# Gluconokinase and a Nanobody: A Walk Across the Interface

Our target is gluconokinase from Pseudooctadecabacter, possibly one domain of it.

Target sequence: MKIVVMGVAGCGKTTLGVAAAQELEAVFIDADDLHPQDNIDHMSAGKPLTDEMRWPWLDACGEALRSHDRIVLGCSALRRSYRDHLRNYVPDFRLVYPRVTEETIRDRFKRRTGHFMPERLISSQFRTLEPPTIDENPILMPASLPVQRAARLVASIVLAK

Starting nanobody sequence: QVQLVESGGGLVQAGGSLRLSCAASGSRLVMGLMGWYRQAPGKQRDFLAVILFDGDTDYADSVKGRFTISRDNAKNTAYLQMNSLKVEDTAVYYCAAEKSTDSDLDYWGQGTQVTVSS

Predicted starting complex, target first:
């Protein structure tokens, strides 16, 4: 069973992904931990990743999905082409999408963390986001659903097949 | 597991300076964002400054011009240079970080006390 939880920063993909992995007795992997050394070195030099540098990272994510029998991967995967790249490794992974508005994300960063997320980063992610389409067979999670209920629902849907 | 450790707090006379440090460990990545907050007794936690891994910064209006945030990516460490300190700057200062700019989890330090005497 192979699951990817996608979404923008602050959408709850890590919290939901960890909880869903617990329900499914699966490993949770954070895609941020899978960057190749060249990407780590580039970001250590203060340089944003280019799109070309994302592909080796998405290769590492795809390998993690393929090499584990029971896995939940937390990965932003904001563009359709990134999700299609992962499908080259595991054609039938289940995509989970915690759907949140830009306003809700801004409120979460103000209220929950007290941490200021620069508005330009929030706007950039929503500009980049290509929401899943019906042909991707996504599991859509309302922002208002408590994480434990959302995790049980994900597990129920995944195990029904 | 990411851990944040603050240092550099203490007692300082009004008009003086302090430099706070926040070292991140437990990640292969440099922190995507690092920031500073403070909390005075009986008050809410206030945002002060944030710095991105590429050096981009933002400041709260209340400290702009007096406080400077910086970072050393080789050490995965952020710094807060505090100049022209006032008694009202007395607070516990907290470091916070996010692993990447698209991360869901915040990490917080334990806090370091800064006391400004008149």
């Amino acid at each position: 069973m192979k699951i990817v939880v996608m979404g923008v920063a602050g959408c709850g993909k890590t919290t939901l992904g960890v909880a869903a992995a617990q329900e499914l007795e699966a490993v949770f992997i954070d895609a941020d931990d899978l960057h190749p050394q060249d990407n780590i070195d580039h970001m250590s030099a203060g340089k944003p990743l280019t799109d070309e540098m994302r592909w080796p990272w998405l290769d590492a994510c795809g390998e993690a999905l393929r090499s584990h029998d029971r896995i939940v991967l937390g990965c932003s995967a904001l563009r359709r082409s990134y999700r299609d790249h992962l499908r080259n490794y595991v054609p039938d992974f289940r995509l989970v999408y915690p759907r949140v508005t830009e306003e809700t994300i801004r409120d979460r960063f103000k209220r929950r963390t007290g941490h200021f997320m620069p508005e330009r980063l929030i706007s950039s992610q929503f500009r980049t986001l290509e929401p899943p389409t019906i042909d991707e067979n996504p599991i859509l999670m309302p922002a208002s659903l408590p994480v434990q209920r959302a995790a049980r629902l994900v597990a129920s849907i995944v195990l029904a097949k | 597991q990411v851990q944040l450790v603050e240092s550099g707090g203490g007692l300082v006379q009004a008009g003086g300076s302090l430099r706070l440090s926040c070292a991140a460990s437990g990640s292969r990545l440099v922190m995507g964002l690092m920031g500073w907050y403070r909390q005075a007794p009986g008050k809410q936690r206030d945002f002060l400054a944030v710095i991105l891994f590429d050096g981009d910064t933002d400041y709260a209006d209340s400290v702009k011009g007096r406080f400077t945030i910086s970072r050393d990516n080789a050490k995965n460490t952020a710094y807060l240079q505090m100049n022209s300190l006032k008694v009202e700057d007395t607070a516990v200062y907290y470091c916070a970080a996010e692993k990447s700019t698209d991360s869901d989890l915040d990490y917080w330090g334990q806090g370091t006390q800064v006391t400004v005497s008149s």

Everything that follows, structures and outcomes alike, was computed by a structure prediction model, and none of it has been tested at the bench.

## The first loop's edge, and first looks at CDR2 and CDR3

We begin in CDR1, with residues numbered straight along each chain. The first variant carried R28V. It was predicted to destabilize the complex severely, so the starting design remained the current lead. The binder's Arg28 had hydrogen-bonded to the backbone of the target's Asp33 and His35 and rested against Ile40. Val28 could not be placed with any certainty. Valine is uncharged and cannot make those side-chain hydrogen bonds, which probably hurt.

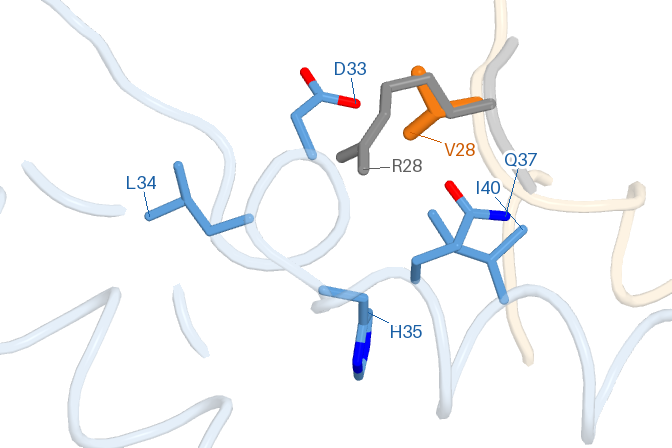
R28V, with the old side chain in gray, the new one in orange and the target's residues, including Asp33, His35 and Ile40, in blue. Dashes in these pictures mark polar contacts in a single prediction; the description keeps to bonds found in a majority of the models.

The second variant paired T57S in CDR2 with S103V in CDR3. Predicted affinity fell sharply, and the lead stood. Thr57 had only grazed the target's Arg120, and Ser57 held no lasting contact. Ser103 had lightly touched Ala9, Gly10 and Asp32; Val103 lay against Phe109 instead. Nearby, the binder's Leu33 lost Met117, and Tyr37 gave up His115 and a hydrogen bond to the backbone of Phe116. The two mutations came together, so we can't divide the blame.

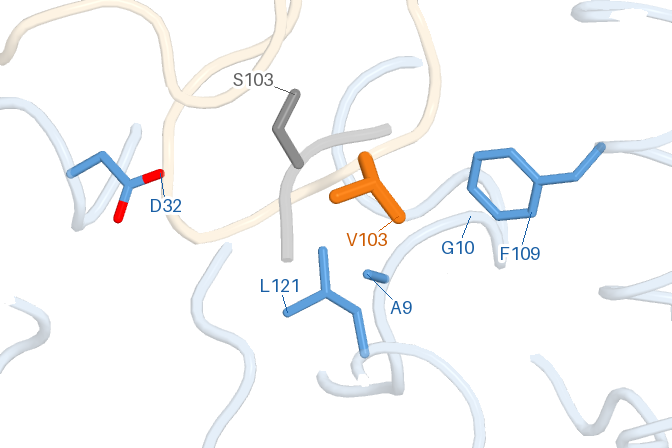
S103V beside the target's Ala9, Gly10, Asp32, Phe109 and Leu121.

Next came L29Y in CDR1 with K99S in CDR3. This pair was predicted to be very harmful and was not kept. Leu29 had nestled among the target's Asp32, His35 and Met43, while Lys99 had formed salt bridges with Asp30 and Asp33. Neither replacement settled into a dependable position. Serine carries no charge to answer those two acids, a likely part of the trouble, though Tyr29 may have contributed.

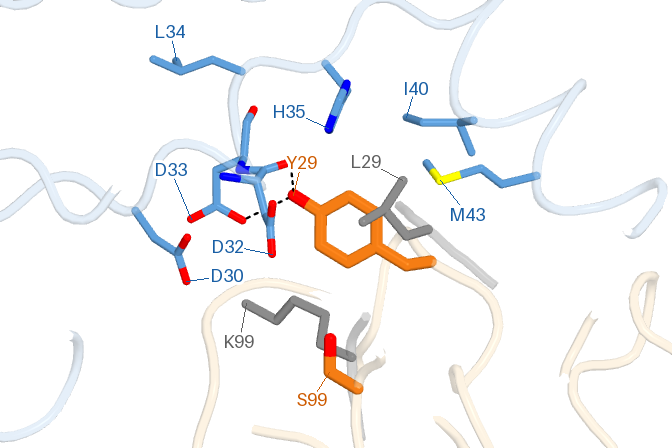
L29Y and K99S, with the target's Asp30, Asp32, Asp33, His35, Ile40 and Met43.

The following variant had a single mutation, D54N, in CDR2. It was predicted to destabilize the complex strongly, and the lead was unchanged. Asp54 had merely brushed the target's Gly46, and Asn54 had no reliable placement. Contacts this thin don't explain so large a drop.

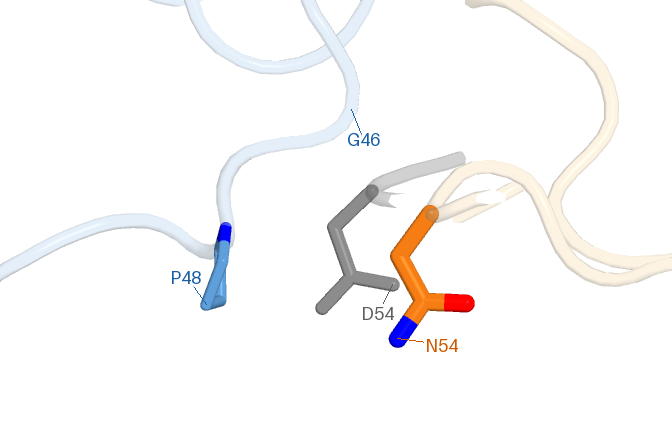
D54N near the target's Gly46 and Pro48.

## The base of CDR3

Then D106I, at the far end of CDR3. It was predicted to stabilize the complex, a plain gain, and became the current lead. Curiously, Asp106 had only skimmed the target's His115, and Ile106 made no steady contact at all. The changes were around it: the binder's Leu33, Ala96 and Glu98 now met Phe116, while Tyr37 lost His115 and its hydrogen bond to the backbone of Phe116. The binder's Asp102 also no longer crowded the target's Asp32, and easing that like-charge pairing may have helped.

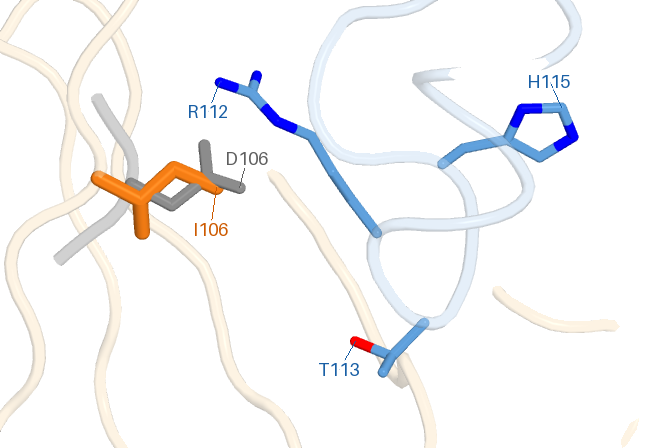
D106I with the target's Arg112, Thr113 and His115.

## Hydrophobic fingers in CDR1 and CDR2

With Ile106 in place, the next variant combined L29T in CDR1 with F53I in CDR2. Predicted affinity dropped steeply, and the variant was set aside. Leu29 had touched the target's Asp32, His35 and Ile40; Thr29 kept only Ile40. Phe53 had covered Met43, Gly46, Lys47 and Pro48; Ile53 kept only Met43. The binder's Lys99 also lost its salt bridge with Asp30. Both new side chains are smaller, which probably left surface uncovered, but the pair doesn't show which mattered more.

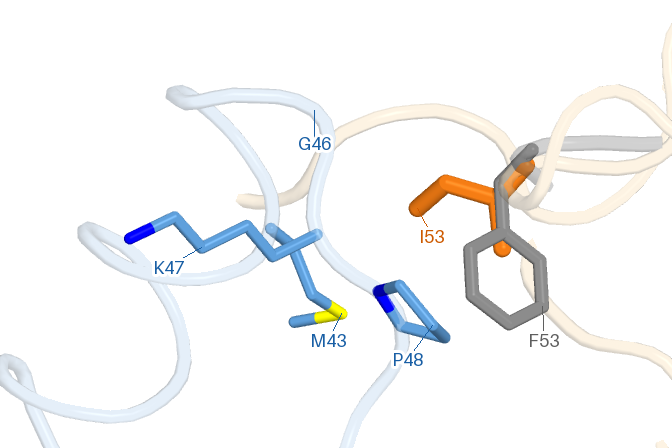
F53I at the target's Met43, Gly46, Lys47 and Pro48.

## The middle of CDR3

Two CDR3 mutations came next, E98W and D102T. Together they were predicted to be clearly helpful, and both were carried forward. Glu98 had met only the target's Phe116; Trp98 reached Phe109, Phe116 and Met117. Asp102 gave up side-chain hydrogen bonds to Ser76 and Gln125, yet Thr102 still packed against both, and the backbone hydrogen bond to Lys13 survived. Elsewhere, the binder's Asp58 gained a salt bridge with Arg120. A large aromatic suits this greasy patch better than an acid, a plausible reason for the gain, though D102T may share the credit.

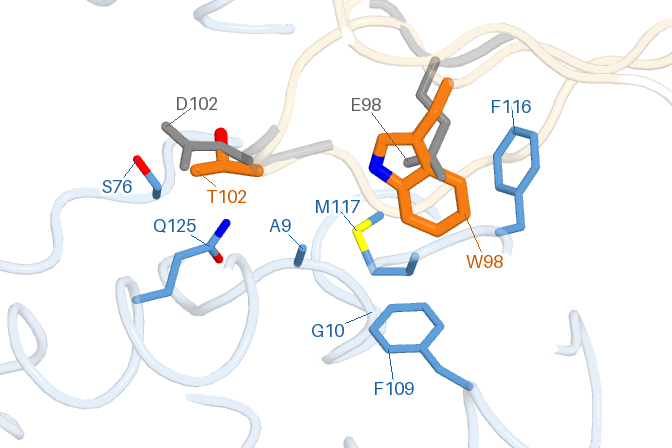
E98W and D102T with the target's Gly10, Ser76, Phe109, Phe116, Met117 and Gln125.

## Back to the centre of CDR1 and the tip of CDR2

L33D and G35A, both in CDR1, were tried on this new lead. The pair was predicted to weaken binding greatly, and the lead held. Leu33 had packed against the target's Phe116 and Met117, whereas the binder's new Asp33 only grazed Leu121. Gly35 had scarcely met Phe116, and Ala35 found nothing steady. The binder's Tyr37 also lost its contacts with Thr113 and Phe116. Putting a charge among hydrophobic neighbours was probably costly, although G35A is not cleared.

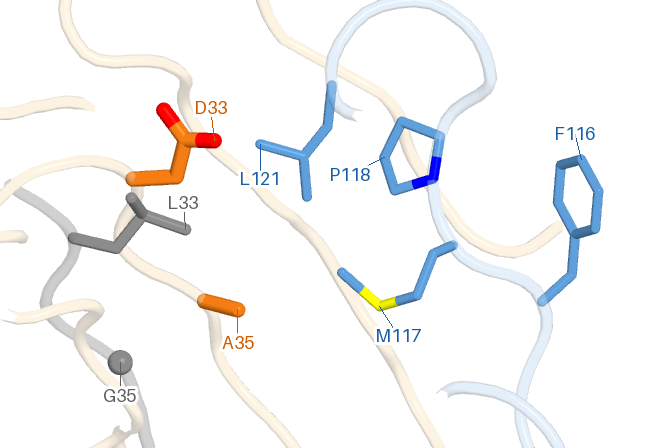
L33D and G35A with the target's Phe116, Met117, Pro118 and Leu121.

F53H then tested the CDR2 tip alone. It was predicted to be harmful, though less drastically than most setbacks so far, and was dropped. His53 gained a hydrogen bond to the backbone of the target's Met43 but packed only on that residue, losing Gly46, Lys47 and Pro48. Histidine is smaller and more polar than phenylalanine, so it likely made a poorer cover.

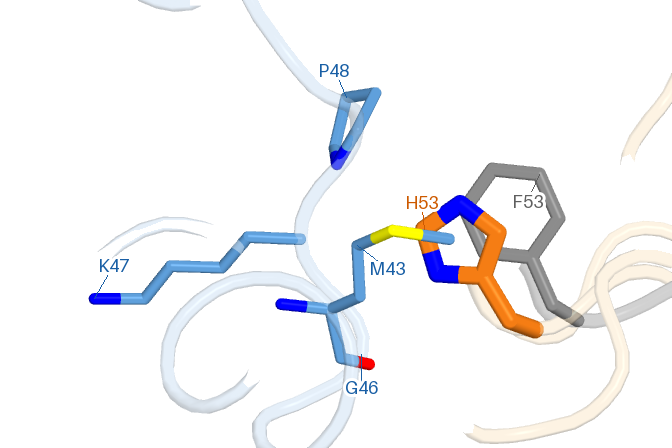
F53H at the target's Met43, Gly46, Lys47 and Pro48.

## Charges and neighbours along CDR3

The next variant joined K99N and I106F, both in CDR3. It was predicted to destabilize the complex badly, and neither mutation was kept. Lys99's salt bridges with the target's Asp30 and Asp33 vanished, leaving Asn99 just brushing Asp32. Phe106 traded Phe116 for Phe109 and Thr113. The binder's Asp58 also lost its salt bridge with Arg120. The missing positive charge is a reasonable suspect, but I106F clouds the verdict.

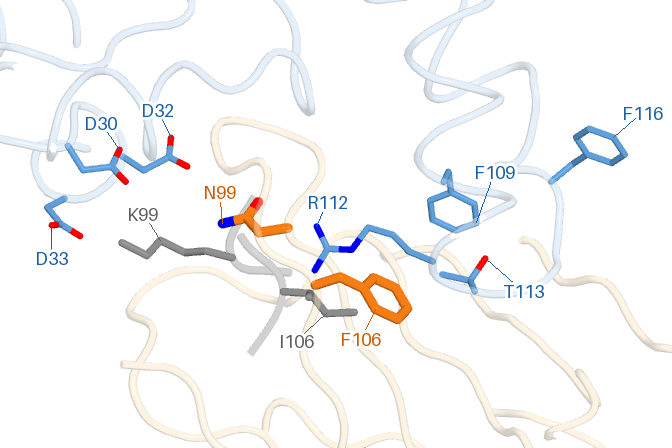
K99N and I106F with the target's Asp30, Asp32, Asp33, Phe109, Thr113 and Phe116.

After that, V50R in CDR2 was paired with S100D in CDR3. Predicted affinity fell heavily, and the lead stayed put. Arg50 actually added contacts, packing on the target's Phe116 and Pro118 and hydrogen-bonding to the backbone of Phe116. Ser100, however, had hydrogen-bonded to Asp32, and Asp100 set a second negative charge beside it. That repulsion may account for part of the loss; the share due to V50R is unknown.

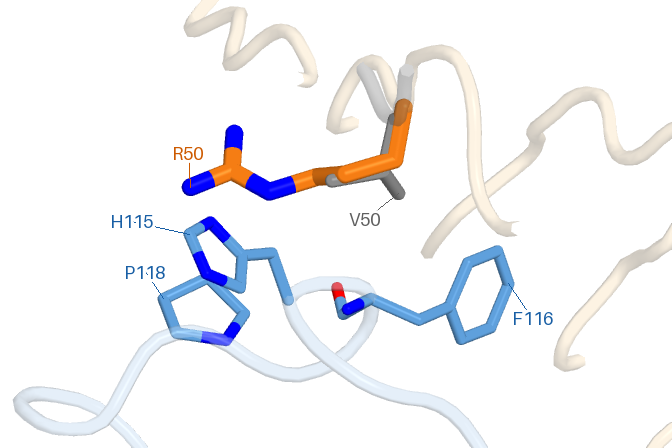
V50R with the target's His115, Phe116 and Pro118.

## Leucines facing the target

L29F in CDR1 and L52D in CDR2 followed. The combination was predicted to be severely harmful and went no further. Phe29 kept the target's His35 but exchanged Asp32 and Met43 for Asp33 and Ile40. Leu52 had packed on Pro118 and Leu121; Asp52 instead formed a salt bridge with Arg120. That new bridge evidently did not make up for everything else, perhaps because a charged side chain covers hydrophobic residues poorly.

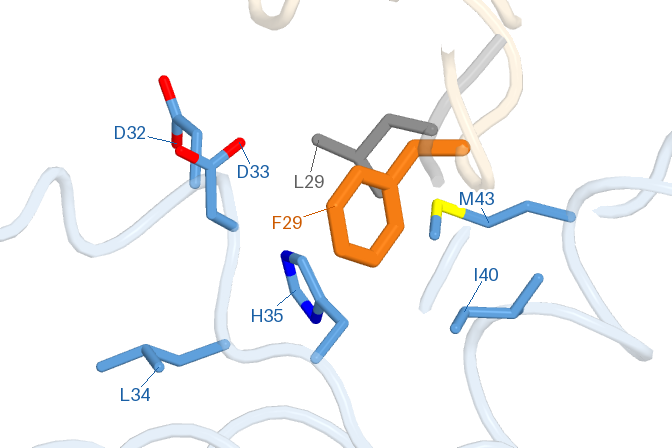
L29F with the target's Asp32, Asp33, His35, Ile40 and Met43.

## CDR3 on the glycine-rich loop

Now to the loop that kinases of this kind use to hold phosphate. One variant carried T102L and D104N. It was predicted to weaken the complex drastically, so the lead was retained. Leu102 kept all of Thr102's contacts. Asp104 had hydrogen-bonded to the backbone from Gly10 through Thr14 and formed a salt bridge with the target's Lys13; Asn104 held only Gly10. Losing the negative charge probably mattered, though T102L can't be ruled out.

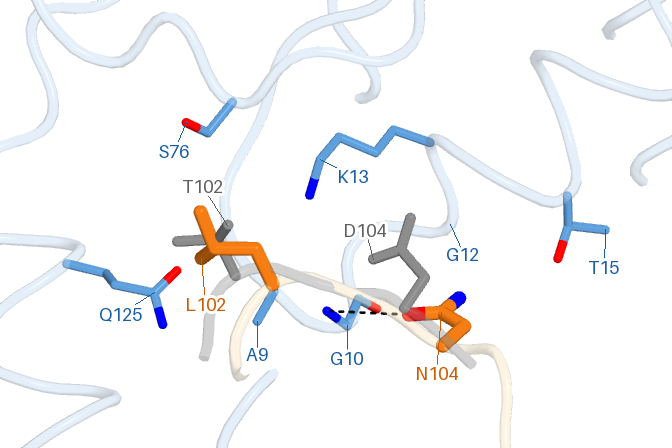
T102L and D104N with the target's Gly10, Gly12, Lys13, Ser76 and Gln125.

D104Q then changed that position by itself. Predicted affinity fell, plainly but less severely, and the mutation was not adopted. Gln104 still hydrogen-bonded to the backbone of Val8, Gly10, Cys11 and Gly12 and packed widely along the loop. What it lacked was the salt bridge with Lys13, as expected for a neutral side chain, and this is the likeliest reason for the decline.

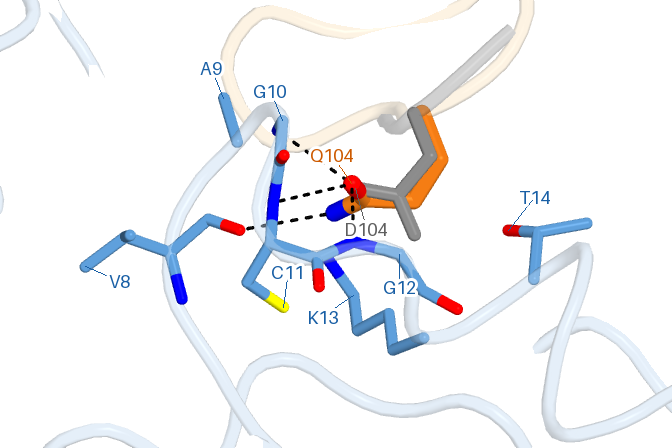
D104Q along the target's loop from Val8 to Thr14.

## Larger aromatics in CDR1 and CDR2

L33F and F53W enlarged two side chains at once. They were predicted to destabilize the complex greatly, and the lead did not change. Yet Phe33 kept the target's Phe116 and Met117 and added Pro118 and Leu121, while Trp53 kept most of its surface and hydrogen-bonded to the backbone of Lys47. The losses lay elsewhere, including the salt bridge between the binder's Asp58 and Arg120. Perhaps the extra bulk disturbed the surrounding fit.

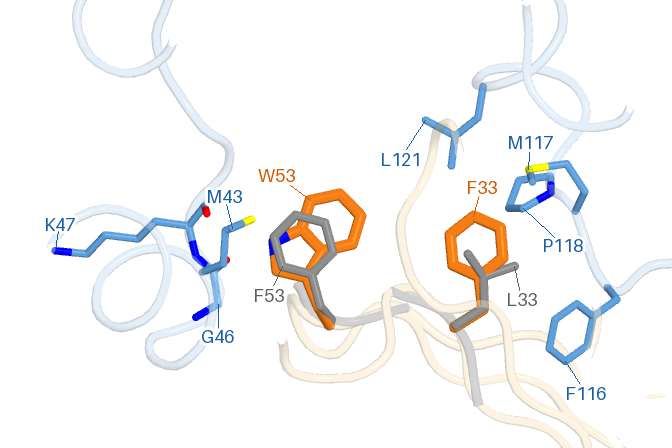
L33F and F53W with the target's Met43, Gly46, Lys47, Phe116, Met117, Pro118 and Leu121.

## Neighbours 98 and 99

W98M and K99R arrived together in CDR3. They were predicted to be helpful, a plain improvement, and became the current lead. Met98 touched the same three target residues as Trp98: Phe109, Phe116 and Met117. Arg99 preserved both salt bridges, with Asp30 and Asp33. The character of each side chain was conserved, but the contacts don't reveal where the gain came from.

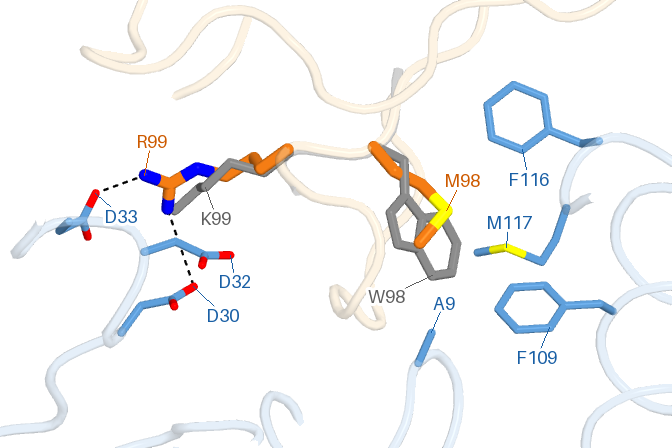
W98M and K99R with the target's Asp30, Asp33, Phe109, Phe116 and Met117.

That last variant was the overall best, predicted to be far better than the start. It carried E98M, K99R, D102T and D106I.

Final nanobody sequence: QVQLVESGGGLVQAGGSLRLSCAASGSRLVMGLMGWYRQAPGKQRDFLAVILFDGDTDYADSVKGRFTISRDNAKNTAYLQMNSLKVEDTAVYYCAAMRSTTSDLIYWGQGTQVTVSS

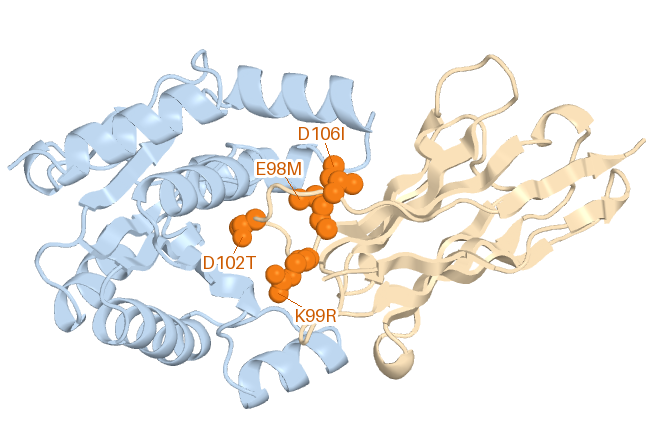
The whole final complex, with the target in pale blue, the binder in pale orange and the side chains that differ from the start as orange spheres.

## What this target wants from a binder

The predictions favor a positive charge at 99, facing the target's Asp30 and Asp33: lysine and arginine appeared in leads, while serine and asparagine failed, each with a partner mutation. They favor aspartate at 104, over the glycine-rich loop and Lys13; glutamine alone was worse. Arg28 also looks worth keeping, since valine alone cost a great deal.

Around Phe109, Phe116 and Met117, they favor a hydrophobic side chain at 98, with methionine or tryptophan in successful pairs. Phenylalanine suited 53 better than histidine, and isoleucine and tryptophan also failed there in pairs. Leucine outlasted every replacement at 29, 33 and 52, though always in paired tests. Isoleucine at 106 beat aspartate on its own.

The predictions advise against adding negative charge near Asp32, putting acids among the hydrophobic contacts, or assuming that more contact means tighter binding. Asp54 is best left alone, for reasons the contacts don't show.